The target is the ferric uptake regulation protein (Fur) of Escherichia coli, an iron-responsive regulator of transcription. The site is a mostly helical surface, with neighboring loops and a strand, that mixes nonpolar and charged side chains.

Target sequence: TDNNTALKKAGLKVTLPRLKILEVLQEPDNHHVSAEDLYKRLIDMGEEIGLATVYRVLNQFDDAGIVTRHNFEGGKSVFELTQQHHHDHLICLDCGKVIEFSDDSIEARQREIAAKHGIRLTNHSLYLYGHCAEGDCREDEHAHEGK

The binder is a 94-residue minibinder that meets this site with helices 1 and 4.

Starting sequence: SEVAQRLASLQFALLEILEFMAKGLLTEEERERAFEEWDRRHEELRRAGDDPELLRIARRHARRGRRRPRAAGRIMEDYFDELERAYERQRRAR

A model of the two together, with the target as the first chain:
Amino acid sequence: TDNNTALKKAGLKVTLPRLKILEVLQEPDNHHVSAEDLYKRLIDMGEEIGLATVYRVLNQFDDAGIVTRHNFEGGKSVFELTQQHHHDHLICLDCGKVIEFSDDSIEARQREIAAKHGIRLTNHSLYLYGHCAEGDCREDEHAHEGK
Amino acid sequence: SEVAQRLASLQFALLEILEFMAKGLLTEEERERAFEEWDRRHEELRRAGDDPELLRIARRHARRGRRRPRAAGRIMEDYFDELERAYERQRRAR
């Protein structure tokens, strides 16, 4: 399948643990997932993949460019399938919501600034931290009202 | 169980510390702070008395990593291997 081809293109042998981990990363609810939460999901699926294997595979995928690791401030590392199209991240410090975005004007400005300092950009990572503006996004306050 | 979940979380935390050290992603101060927090979490689980073999293995490798930062990558691989052997032994003992 497409996953078999992706592993071979990355120079990785096709194994059951690698295929199952890719399956989890492709689930909508697990687009940004920590190694721990991925491991918990595999257990829920009835898989007998050890936690050391999960971490080892994720590192191999990161080294091979199949996944991208994000080290969000104040949190665990999370992994996502590397996307062809670059995106940046907005993070709510209250609820942990992660919003992907891309903006050409920000990209152009970043290149302009780097050029002023004699650097041609080849990559960037932008993480924006804040708080949800509308409604109450904290689970404690929603749980309090919704009980 | 909740204790089993906290044990797994502690194990993943150690793996992450060692990997970040191996990739040069932590300053000395960040490394020390991470191991101090890790030690606190380990002691809490040790006092709960659940699965002393896995906790002992984790503590040993955490101490090795703290003492020998430049060997973090090898220590992480050693921890992987010892973890797999320990889980296999526990499964066979049932």

Every structure and binding outcome here is a computational prediction, with nothing measured at the bench. Each variant is compared with the working design, the best sequence up to that point.

## Design 1: E19K

Problem: What happens when E19K reverses a charge on binder helix 1?

Solution: The substitution is disfavored by the calculation. Binder E19 rests against target Y55, hydrogen-bonds to it and forms a salt bridge with target R69, although it also lies near the target's acidic D62. The lysine variant cannot be placed reliably, so repulsion from R69 is only an inference. E19 stays.

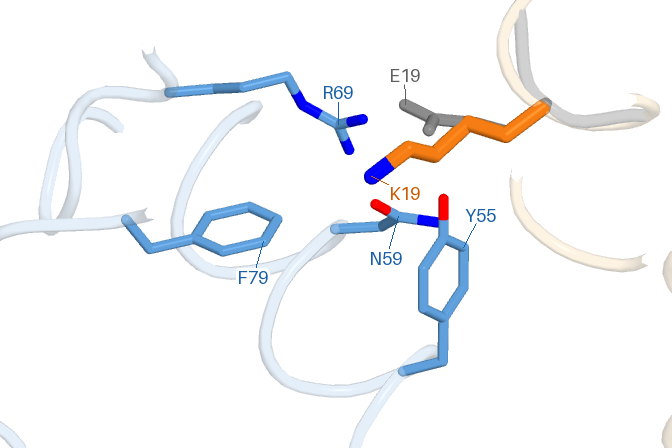
E19K laid onto the earlier design's pose, with the old side chain gray, the new one orange and target Y55, N59, R69 and F79 blue. In every panel, a dashed line is a polar contact in that particular model; some don't hold up in repeat predictions, and the text doesn't count them.

## Design 2: F12L

Problem: How does F12L fare, exchanging an aromatic ring on helix 1 for leucine?

Solution: The calculation strongly disfavors it. Binder F12 nestles among target A35, E36, Y39, L51 and Y55, whereas the variant has no dependable docked arrangement. The smaller leucine probably cannot reproduce the ring's broad contact with the tyrosines.

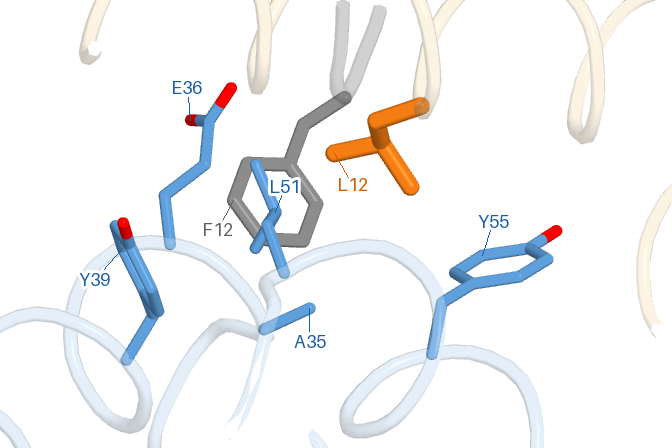
F12L among target A35, E36, Y39, L51 and Y55.

## Design 3: F12I

Problem: And what of F12I, whose side chain branches closer to the backbone?

Solution: This too is strongly disfavored, and F12 remains. The ring's packing gives way to an uncertain placement of the binder. Together, leucine and isoleucine suggest that hydrophobicity alone does not satisfy this pocket.

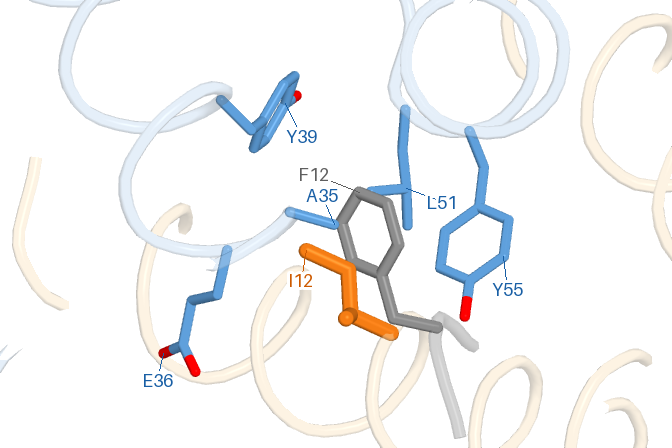
F12I with target A35, E36, Y39, L51 and Y55.

## Design 4: E84N

Problem: On helix 4, E84N replaces an acid with a shorter, neutral amide. What follows?

Solution: The calculation is essentially indifferent, so E84 is retained. Its salt bridge with target R56 disappears in the variant, where N84 only grazes target A52 and R56. Elsewhere, binder E19 gains packing against target R69 and loses its hydrogen bond to target Y55. The bridge may be dispensable because binder E77 and D81 also pair with R56.

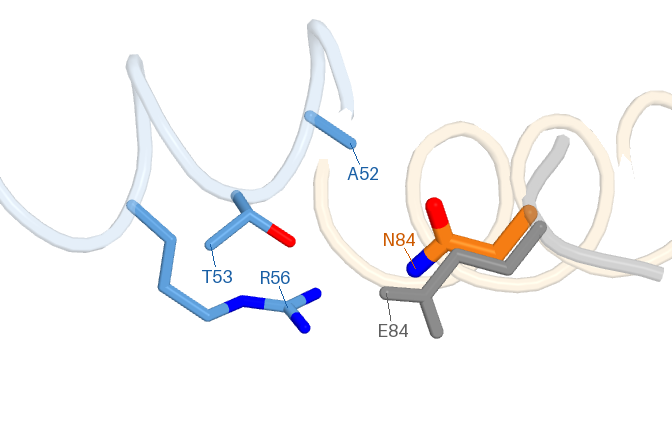
E84N beside target A52, T53 and R56.

## Design 5: F12W

Problem: What does a larger aromatic side chain, F12W, do on helix 1?

Solution: It is disfavored by a wide margin and set aside. Phenylalanine fits the pocket lined by target Y39, L51 and Y55, but tryptophan yields no trustworthy complex. Its fused rings may be too bulky for that space.

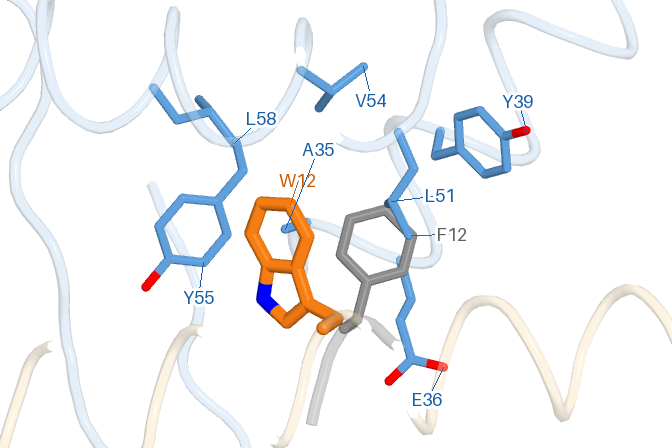
F12W amid target A35, E36, Y39, L51, V54, Y55 and L58.

## Design 6: E84R

Problem: Suppose binder position 84 becomes positive, through E84R. How does the design respond?

Solution: The calculation heavily disfavors the reversal, and E84 stays. Glutamate pairs with target R56, while the arginine variant has no reliable placement. Since asparagine gives up that pairing harmlessly, the likely trouble is one bulky, positive arginine facing another.

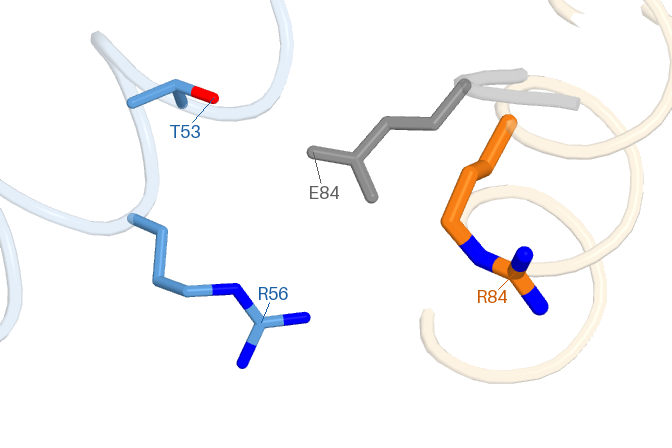
E84R near target T53 and R56.

## Design 7: E16F

Problem: E16F trades an acid on helix 1 for a nonpolar ring. Which way does it go?

Solution: This design is disfavored, leaving E16 in place. The glutamate lies against target Y55 and hydrogen-bonds to both the side chain and backbone of target S77. Phenylalanine cannot make those bonds, a plausible cause, though the variant's geometry is too uncertain to inspect.

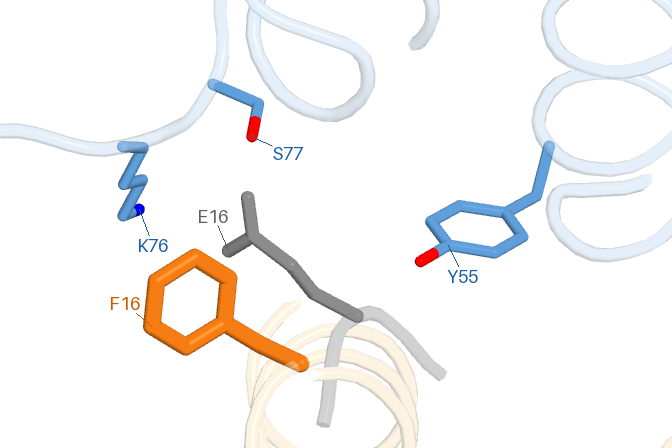
E16F alongside target Y55, K76 and S77.

## Design 8: Y87W

Problem: What comes of enlarging an aromatic residue on helix 4 with Y87W?

Solution: The calculation strongly favors it, and W87 enters the working design. Tyrosine only brushes target L51, whereas tryptophan lies across the target loop of E48, I49 and G50. Binder A8 also gains contact with target Y39, and binder L83 with target A52. A broad ring probably suits this loop because glycine leaves the backbone accessible.

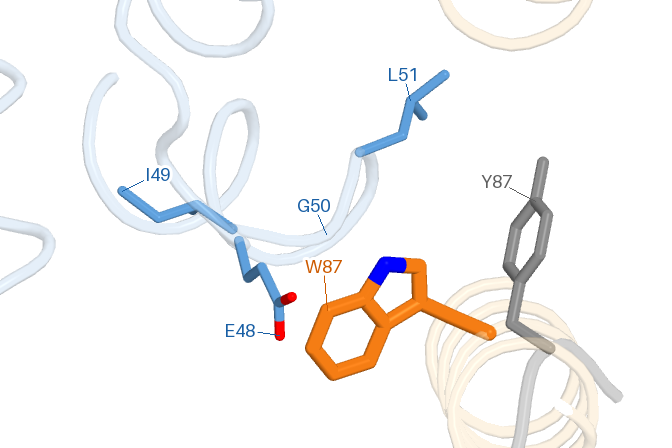
Y87W with target E48, I49, G50 and L51.

## Design 9: L83G

Problem: One helical turn away, L83G removes a binder side chain. What is the effect?

Solution: Glycine is disfavored, so L83 is kept. Leucine presses against target A52, while glycine makes no consistent contact with the target. Lost packing may contribute, as may glycine's tendency to destabilize helices.

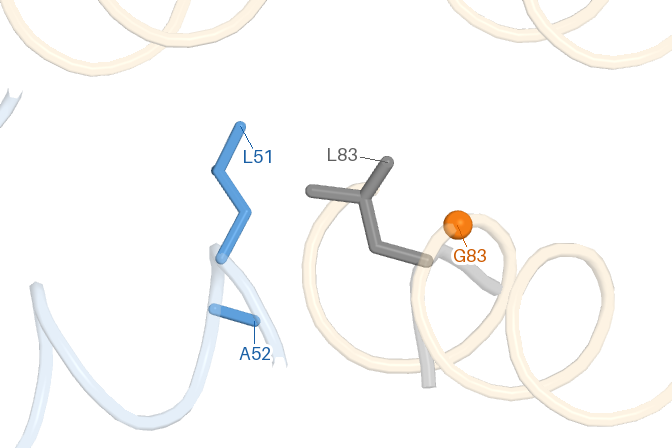
L83G opposite target L51 and A52.

## Design 10: F80L

Problem: How does exchanging phenylalanine for leucine play out on helix 4, as F80L?

Solution: It is favored by a large margin, and L80 joins W87 in the working design. Both old and new side chains pack against target A52, Y55 and R56, so their partners do not explain the gain.

Elsewhere, a hydrogen bond to target Y55 passes from binder E19 to binder E16. Binder E19 and F20 gain packing with target R69 and G75, respectively, while binder L83 eases away from target A52. Perhaps the smaller leucine lets the whole interface settle differently.

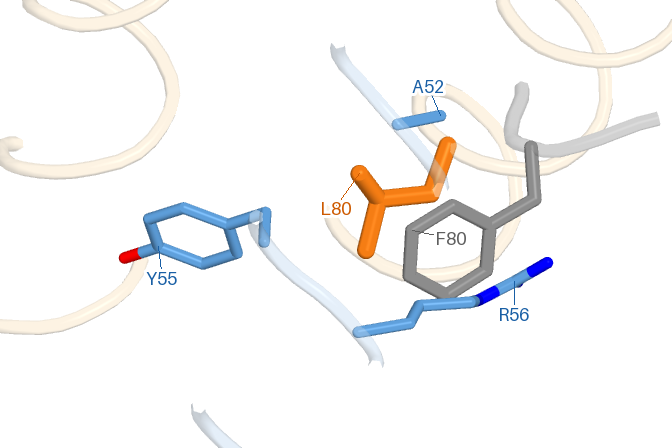
F80L against target A52, Y55 and R56.

## Design 11: E77R

Problem: E77R reverses another charge on helix 4. What should we expect?

Solution: The calculation shows no real preference, and E77 stays. Glutamate engages target R56 through a salt bridge and a backbone hydrogen bond, while arginine hardly reaches it. Unlike position 84, this position may let a positive side chain point away.

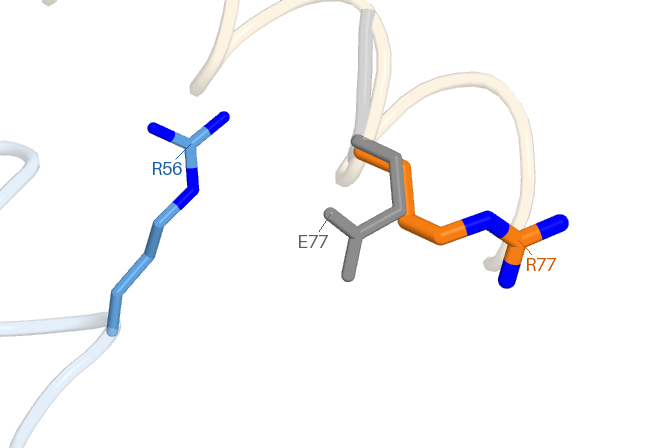
E77R and target R56.

## Design 12: L83V

Problem: What if binder position 83 is shortened to valine, in L83V?

Solution: The result is about level, so leucine remains. In the current working design, L83 only skims target L51 and A52. Valine packs against A52 without a predicted benefit, hinting that glycine's earlier penalty owes something to helix flexibility, although the backgrounds differ.

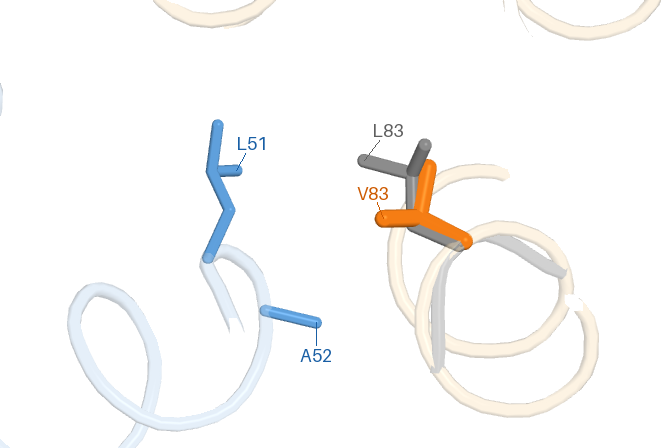
L83V beside target L51 and A52.

## Design 13: E19W

Problem: Back on helix 1, how does E19W fare, putting a large aromatic in place of an acid?

Solution: The calculation favors it, and W19 is carried forward. Tryptophan gives up the salt bridge to target R69 but still packs against that residue. Binder L15 gains a backbone hydrogen bond with target Y55, and binder E16 gains packing with target Y55 and S77. Binder F20 loses its packing with target G75 and K76, while binder K23 no longer sits near the like-charged target R69.

An aromatic face can interact well with arginine, which could explain why tryptophan suits a position where lysine does not. The surrounding shifts may also contribute.

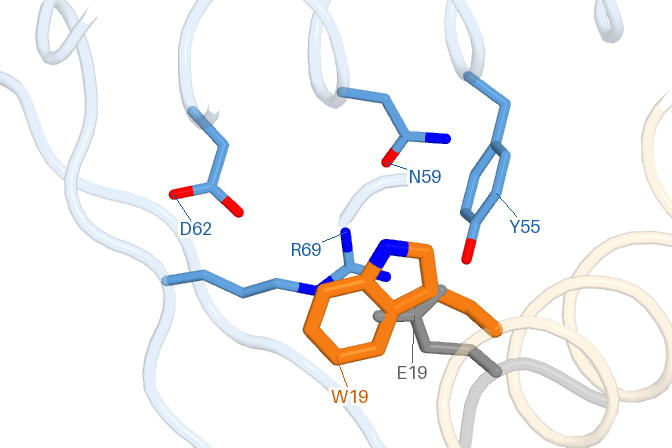
E19W with target Y55, N59, D62 and R69.

## Design 14: F12Y

Problem: F12Y adds a hydroxyl to the binder's ring. What difference does it make?

Solution: It is neither favored nor disfavored to any clear degree, and F12 is retained. Tyrosine keeps the packing with target A35, E36, Y39, L51 and Y55 and adds a hydrogen bond to the L51 backbone. That bond may merely repay the cost of taking the hydroxyl out of water.

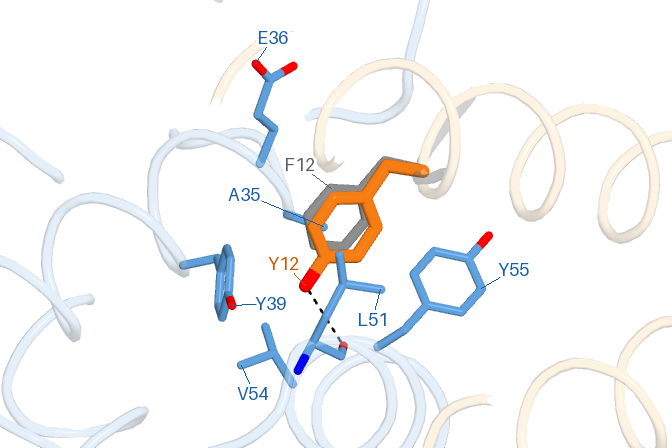
F12Y among target A35, E36, Y39, L51, V54 and Y55.

## Design 15: R91L

Problem: Near the end of helix 4, R91L makes a charged residue nonpolar. What results?

Solution: The calculation rates the two about equally, so R91 stays. Either side chain makes only glancing contact with target E48, which suggests a peripheral position.

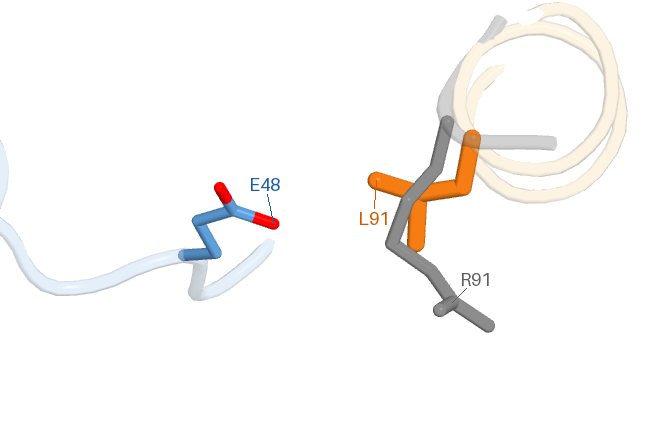
R91L near target E48.

## What the target prefers

The best design overall carries Y87W, F80L and E19W. It is strongly favored over the start, and its interface is predicted with confidence.

Final sequence: SEVAQRLASLQFALLEILWFMAKGLLTEEERERAFEEWDRRHEELRRAGDDPELLRIARRHARRGRRRPRAAGRIMEDYLDELERAWERQRRAR

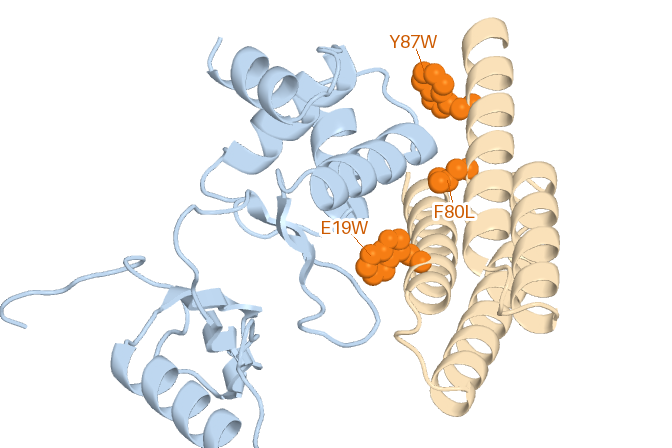
The whole final complex, with the target pale blue, the binder pale orange and the side chains changed from the start as orange spheres.

On binder helix 1, the predictions favor phenylalanine or tyrosine at position 12, in the pocket around target Y39, L51 and Y55. They favor glutamate at 16, hydrogen-bonding to target Y55 and S77 and pairing with target R69, and tryptophan at 19 against that same arginine.

On helix 4, they favor leucine over phenylalanine at 80 and tryptophan at 87, over the target's E48 to G50 loop. Binder acids at 77, 81 and 84 surround target R56, although either 77 or 84 can individually give up its salt bridge at little predicted cost.

The choices to avoid, by these predictions, are leucine, isoleucine or tryptophan at binder position 12, phenylalanine at 16, lysine at 19, glycine at 83 and arginine at 84.